The target was the small ribosomal subunit protein eS6 from Nitrososphaerota.

Target sequence: MPAFQLVLSDPKTRKAVKLEVKDPKSSFLLGLKVGDVVDASPLGINCKFQVTGGSDRAGFPMRADVKGTGKKRAILTYGVGFRPADRSVRKRKLVRGNTITEEIYQVNAKLVEGELPASAPAEGGSPEGKGKDKK

Starting minibinder: SEFARIVRVVAAQLRNIARNLKADGLSKAEAVRRLLYIMKKWYGALMQMAESERERRLVRRSRRINERRFSRLILQ

This is the structural model for those sequences.
Amino acid sequence: MPAFQLVLSDPKTRKAVKLEVKDPKSSFLLGLKVGDVVDASPLGINCKFQVTGGSDRAGFPMRADVKGTGKKRAILTYGVGFRPADRSVRKRKLVRGNTITEEIYQVNAKLVEGELPASAPAEGGSPEGKGKDKK
Amino acid sequence: SEFARIVRVVAAQLRNIARNLKADGLSKAEAVRRLLYIMKKWYGALMQMAESERERRLVRRSRRINERRFSRLILQ
Repeated sequence: MPAFQLVLSDPKTRKAVKLEVKDPKSSFLLGLKVGDVVDASPLGINCKFQVTGGSDRAGFPMRADVKGTGKKRAILTYGVGFRPADRSVRKRKLVRGNTITEEIYQVNAKLVEGELPASAPAEGGSPEGKGKDKK
Repeated sequence: SEFARIVRVVAAQLRNIARNLKADGLSKAEAVRRLLYIMKKWYGALMQMAESERERRLVRRSRRINERRFSRLILQ
């Protein structure tokens, strides 16, 4: 199972953290959909969050209004992710459903209860990473 | 214990997923297939996290109970 990138934001402080959720805990994101409020205890985080969106590895965003999983062909009008010069243009495009699957790479969520992790969680690596700016 | 609490949270969240699948208007067969797949993944993760035979038995019992409950939740 590939890891998910969980972007957890706190709307009150306007802060966010990006967490890598690796196997086995990554399974606890499968099946959630945009709008779900979940307890993050299985992930090792003492909070509740609401899923706000996500994207797959190809960069297709999840849409709350598209039910189900996977890519689905939908006729798009002018709006998010589709801004043609002629507003009357409609196109059939692939969009990503509102439910998290293994094909999702990044999951966006907002804090509902509790606090953001103060430092990188144990399942993730250091947020600082390697020393990449050396002489 | 802390692990037992996490198992209870997982079981409850899976029941919420089941209710959402029923509410999404999927066919009953599709809803069951998706829920069984998700449940297999979530309980599989708990089994990997378990550190004792007592904890493994707890996970297996929780899965058995939820499998029976999910049949009723989706079919009704």

Every complex here was modeled, so the structures and binding outcomes are predictions, not measurements.

We began with tyrosine in place of the binder's Trp42, on helix 2. The tryptophan lay against the target's Ser27, Phe28 and Leu32 and hydrogen-bonded to the backbone of Ser27 and Leu30. Predicted binding was stronger, and this design became the template for further mutations. Tyrosine touched Ser27, Phe28 and Leu30, bonding to the backbone of the latter two, while the binder's Gln13 switched its backbone bond from the target's Asp39 to Phe28. The smaller ring and its hydroxyl probably fitted this stretch more closely.

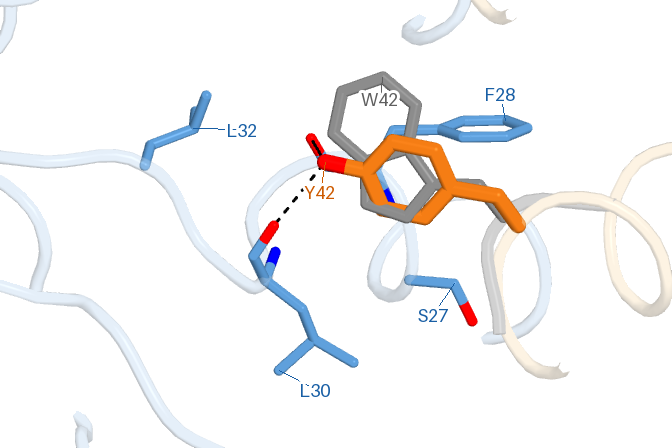
Tyrosine (orange) in place of Trp42 (gray), with the target's Ser27, Phe28, Leu30 and Leu32 in blue. Each close-up shows one of several predicted models, with close polar atoms joined by dashes; the text counts only contacts that most of the models share.

Next came glutamate in place of that Tyr42 and lysine in place of Gln48, which rested on the target's Pro24. The design was far inferior by the score, so the template stood. Lysine gained a salt bridge to the target's Asp23, but glutamate lost both backbone bonds and the Leu30 contact. Putting a charge where the ring had been was the likelier culprit, though neither mutation was tested alone.

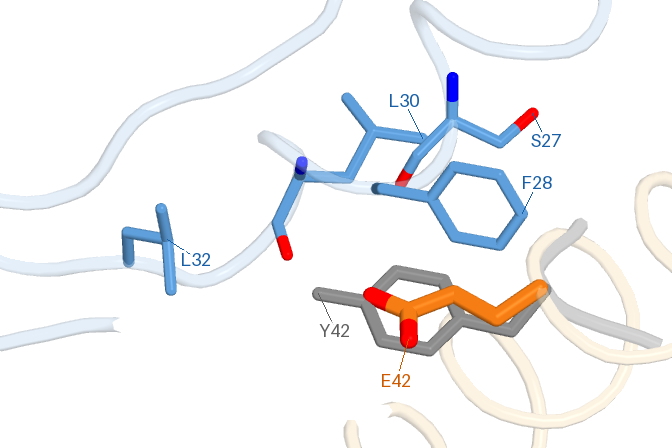
Glutamate in place of Tyr42, near the target's Ser27, Phe28, Leu30 and Leu32.

On helix 1, we tried isoleucine in place of Val9, which touched the target's Asp39 and Pro42. Predicted binding hardly moved. Isoleucine met the same partners, so its extra carbon apparently added little. Like every tie, this design was set aside.

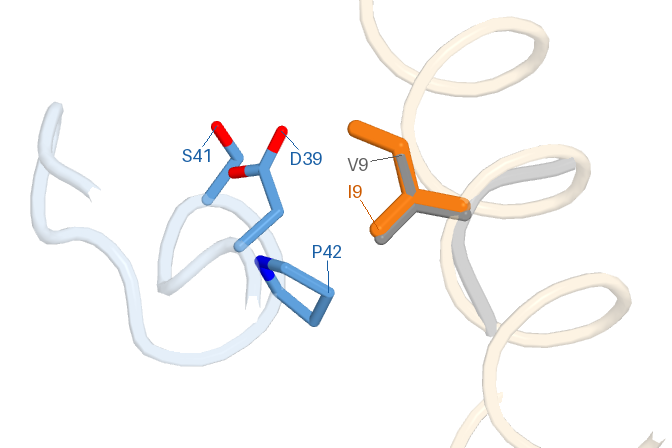
Isoleucine in place of Val9, beside the target's Asp39 and Pro42.

Another design had alanine in place of Val10 and serine in place of Ala45. Both original residues touched the target's Phe28, with valine also reaching Pro42 and alanine Pro24. The score was about level. Position 10 lost Pro42, while serine added hydrogen bonds to the target's Ser27 and Pro24 backbone. These changes may have canceled, or each mattered little.

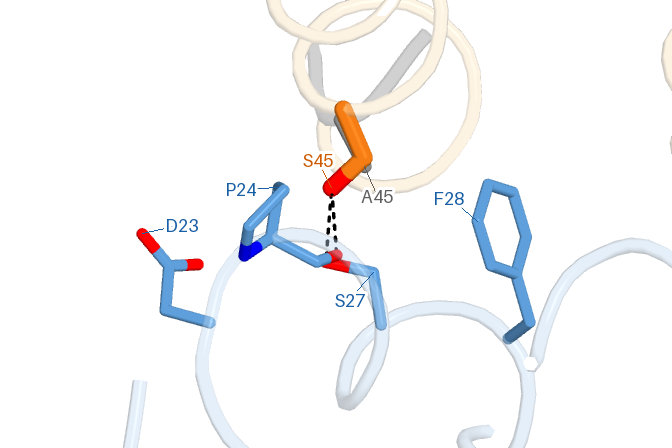
Serine in place of Ala45, near the target's Pro24, Ser27 and Phe28.

Then came leucine in place of Ala45, at the same spot against Pro24 and Phe28. This was predicted to diminish binding and was dropped. Leucine met the target's Pro24 and Lys25 but not Phe28, which also lost contact with the binder's Leu46. The larger side chain seemed to push helix 2 away.

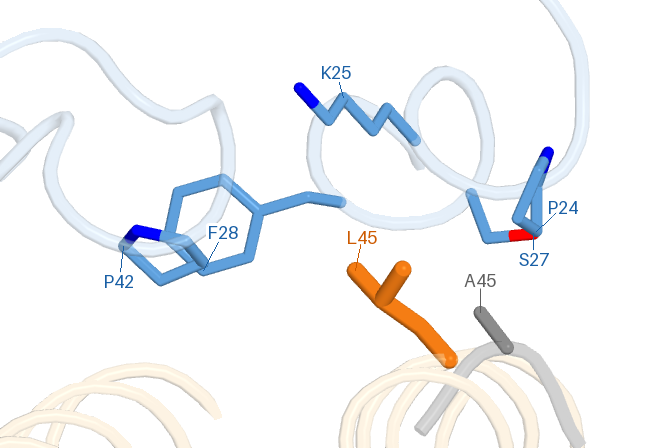
Leucine in place of Ala45, near the target's Pro24, Lys25 and Phe28.

We paired glutamate in place of the binder's Asp24, a salt-bridge partner of the target's Lys33, with methionine in place of Gln48, over the target's Pro24. By the model, binding was about as likely as before. Methionine kept its contact, while glutamate only grazed the target's Lys33, Gly68 and Thr99, suggesting that the bridge was dispensable.

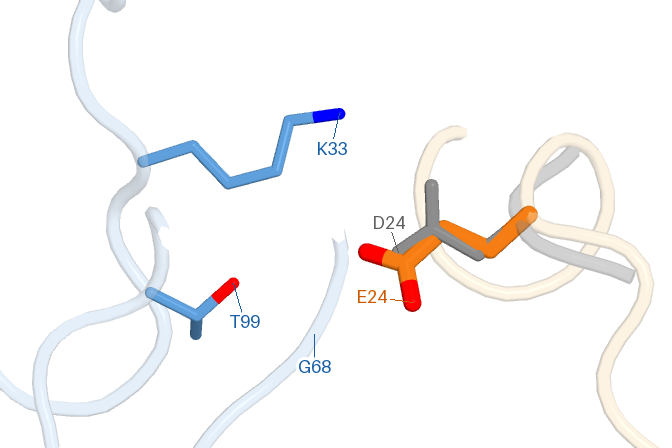
Glutamate in place of Asp24, with the target's Lys33, Gly68 and Thr99.

Returning to the residue against the target's Pro24 and Phe28, we put threonine in place of Ala45. Predicted binding was essentially unchanged. Threonine kept both contacts and made the same hydrogen bonds as serine. It was apparently small enough to fit, but polar bonds here brought no evident gain.

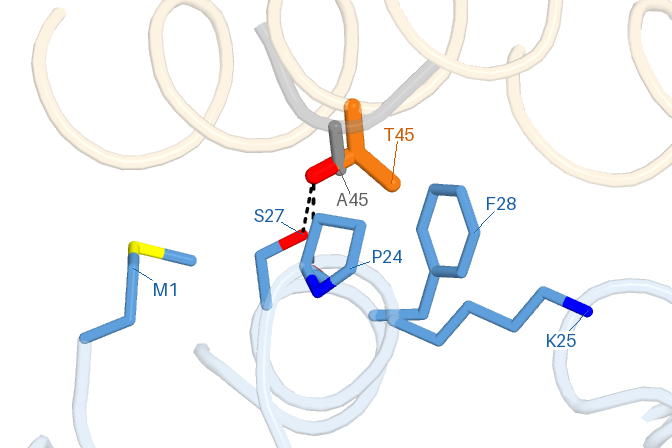
Threonine in place of Ala45, near the target's Pro24, Ser27 and Phe28.

The next design carried tryptophan in place of Ile6 and phenylalanine in place of Gln48, which touched the target's Pro42 and Pro24, respectively. It tied with the template by the score. Both proline contacts survived, and tryptophan bonded to the backbone of the target's Ser41 as the binder's Arg5 lost its bond to that serine. Both sites probably had room to spare.

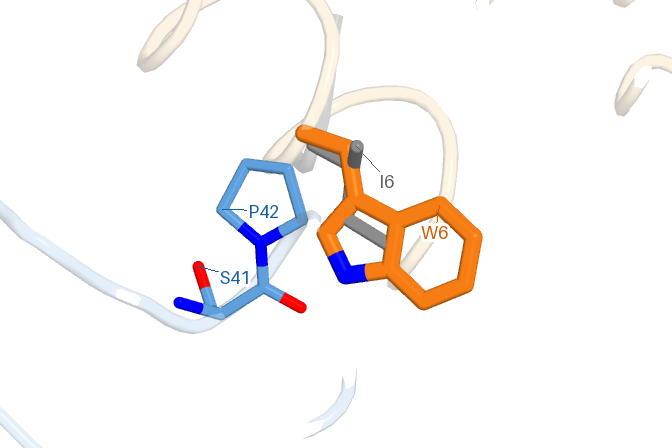
Tryptophan in place of Ile6, beside the target's Ser41 and Pro42.

We then combined leucine in place of Ala45 with phenylalanine in place of Met49. Both old residues touched the target's Phe28, alanine also meeting Pro24 and methionine Lys25. Predicted binding was much weaker, and we kept the template. Binder positions 45, 46 and 49 all lost Phe28, and Tyr42 no longer packed against the target's Leu30. Since leucine alone had cost less, the rigid phenylalanine probably worsened the crowding.

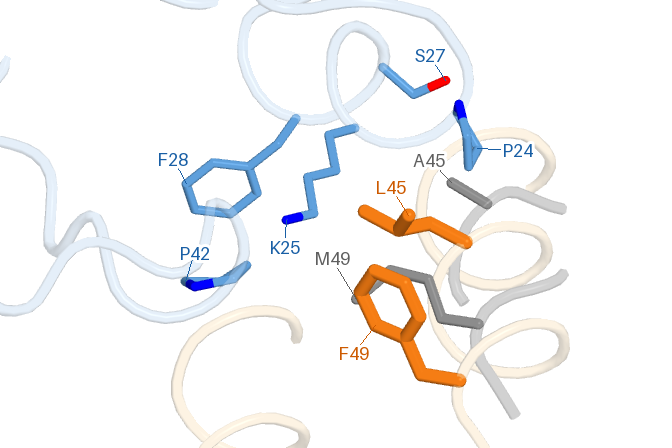
Leucine in place of Ala45 and phenylalanine in place of Met49, near the target's Pro24, Lys25 and Phe28.

Back on helix 1, we tried glutamate in place of Ala4, which had no lasting target contact, and alanine in place of Val9, against the target's Asp39 and Pro42. Predicted binding held steady. Glutamate found no partner and alanine retained both, so size seemed unimportant at position 9.

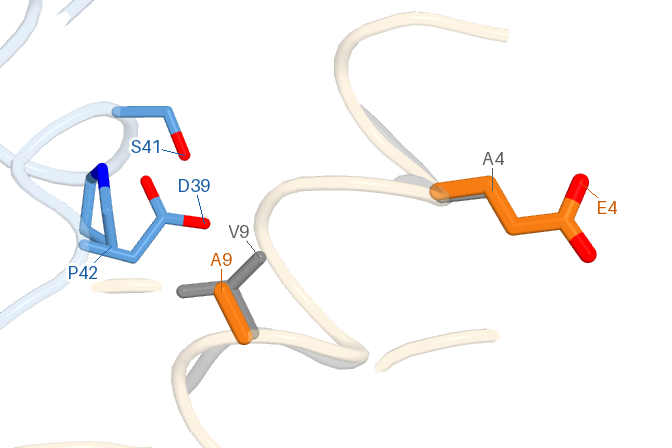
Glutamate in place of Ala4 and alanine in place of Val9, with the target's Asp39, Ser41 and Pro42.

Another pairing put histidine in place of Arg5, which could hydrogen-bond to the target's Ser41, and tryptophan in place of Ala45, against Pro24 and Phe28. By the model, this design was far less likely to bind, and it was discarded. Histidine bonded to Ser41, and tryptophan spread across the target's Pro24, Lys25, Phe28 and Pro42. But the binder's Val10, Leu46 and Met49 each lost a partner. Bulk at position 45 was again the suspect, though tryptophan was not tested alone.

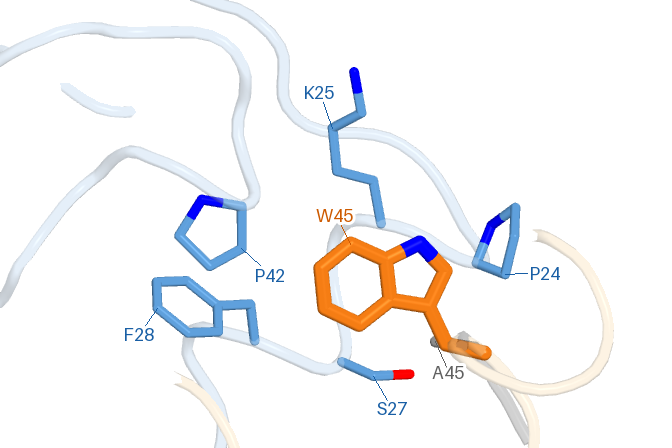
Tryptophan in place of Ala45, among the target's Pro24, Lys25, Phe28 and Pro42.

We next put leucine in place of Ile6, which leaned on the target's Pro42. The score stayed about the same. Leucine settled on the target's Ser41 instead, apparently an even trade.

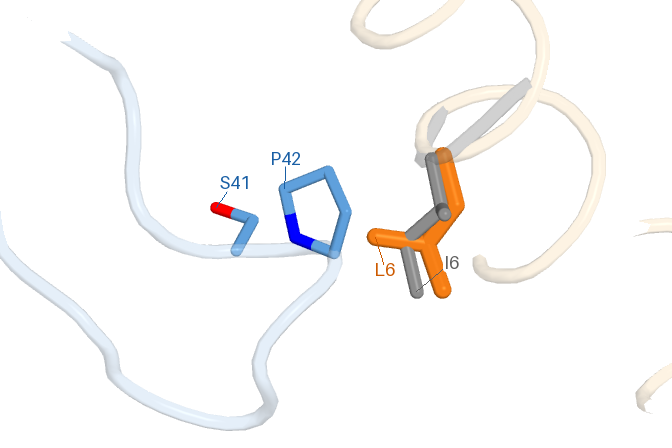
Leucine in place of Ile6, near the target's Ser41 and Pro42.

On helix 2 came tyrosine in place of Lys41 and methionine in place of Leu46. The lysine touched the target's Leu30 and formed a salt bridge with Glu102, while the leucine touched Phe28. Predicted binding was comparable. Tyrosine met the target's Met1 and Leu30, and methionine kept Phe28. The lost bridge, also missing from several earlier ties, seemed to count for little.

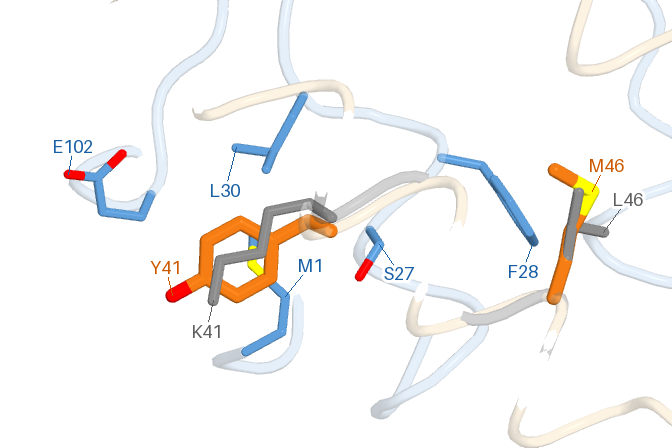
Tyrosine in place of Lys41 and methionine in place of Leu46, with the target's Met1, Phe28, Leu30 and Glu102.

We also tested methionine in place of Gln48 by itself, over the target's Pro24. This design was neither superior nor inferior by the score. The contact persisted, suggesting that the proline accepted polar and nonpolar neighbors alike.

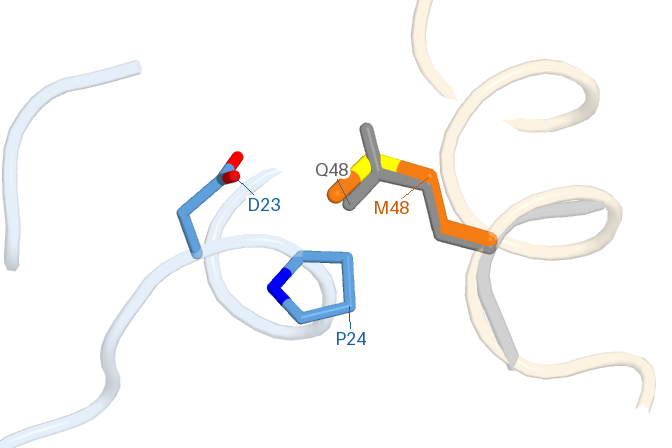
Methionine in place of Gln48, beside the target's Asp23 and Pro24.

Then we tried threonine in place of Ile38, which only brushed the target's Leu30 and Gly31, together with threonine in place of Ser62, on helix 3 and without a stable target contact. The pair was predicted to boost binding and became the new template. Thr38 packed against Leu30, the binder's Arg34 gained a hydrogen bond to the target's Thr69, and Lys41 lost its salt bridge. Thr62 still had no partner. A shorter side chain at 38 may have let helix 2 sit closer, but the two mutations were never separated.

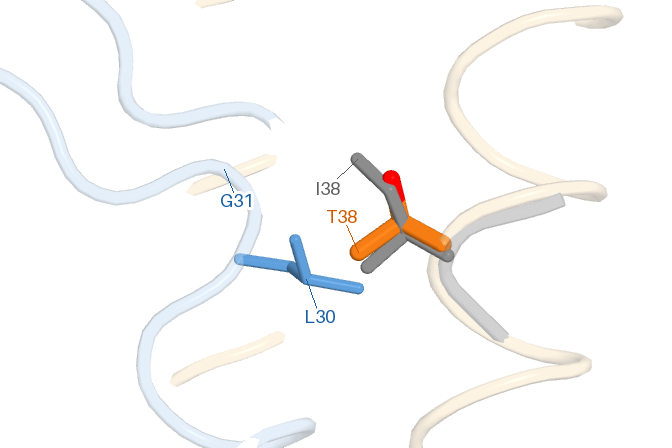
Threonine in place of Ile38, beside the target's Leu30 and Gly31.

On that template we put leucine in place of Arg5, now in only faint contact with the target's Asp39 and Ser41. Predicted binding was similar, so arginine stayed. Leucine made no persistent contact, and there had probably been little to lose.

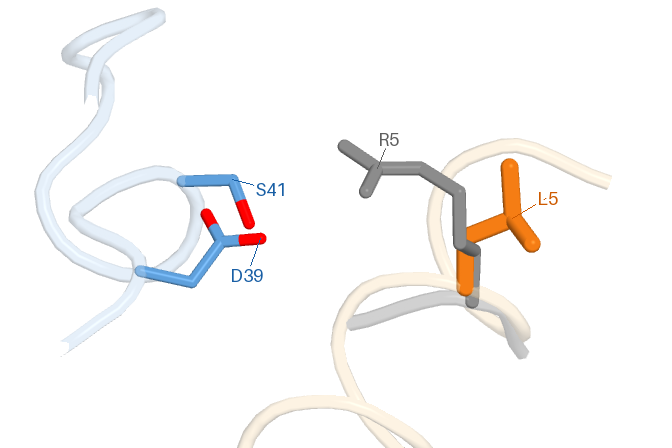
Leucine in place of Arg5, near the target's Asp39 and Ser41.

The best design overall carried Thr38, Tyr42 and Thr62. It was far superior to the starting binder by the score, with a confidently predicted interface.

Final sequence: SEFARIVRVVAAQLRNIARNLKADGLSKAEAVRRLLYTMKKYYGALMQMAESERERRLVRRTRRINERRFSRLILQ

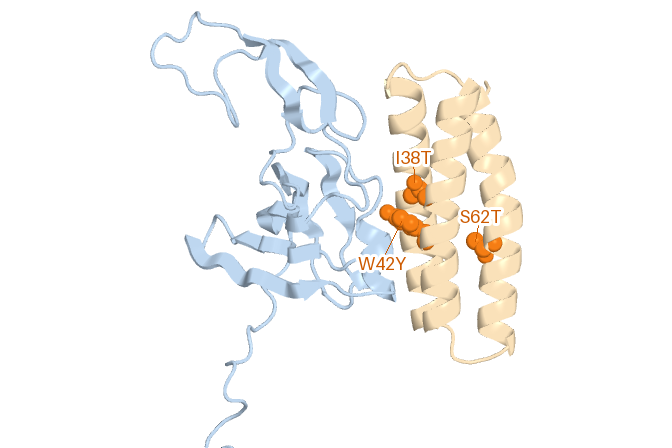
The final complex, with the target pale blue, the binder pale orange and the mutated side chains as orange spheres.

Taken together, the predictions favored a close fit around the target's Phe28 and Leu30. At binder position 42 they preferred tyrosine, whose ring packed there while the residue bonded to the target backbone. Position 45 needed to be small, with alanine, serine or threonine, apparently leaving nonpolar side chains at 10, 46 and 49 in place around Phe28. Threonine at 38, against Leu30, was favored in company with Thr62. The binder's Gln13, Asn20, Arg34 and Tyr37 supplied hydrogen bonds, though they were never varied, while positions 5, 6, 9 and 48 tolerated substitutions. The choices to avoid were bulk at 45, especially alongside phenylalanine at 49, and probably glutamate at 42. Extra contacts or salt bridges did not make up for a disturbed fit around Phe28 and Leu30.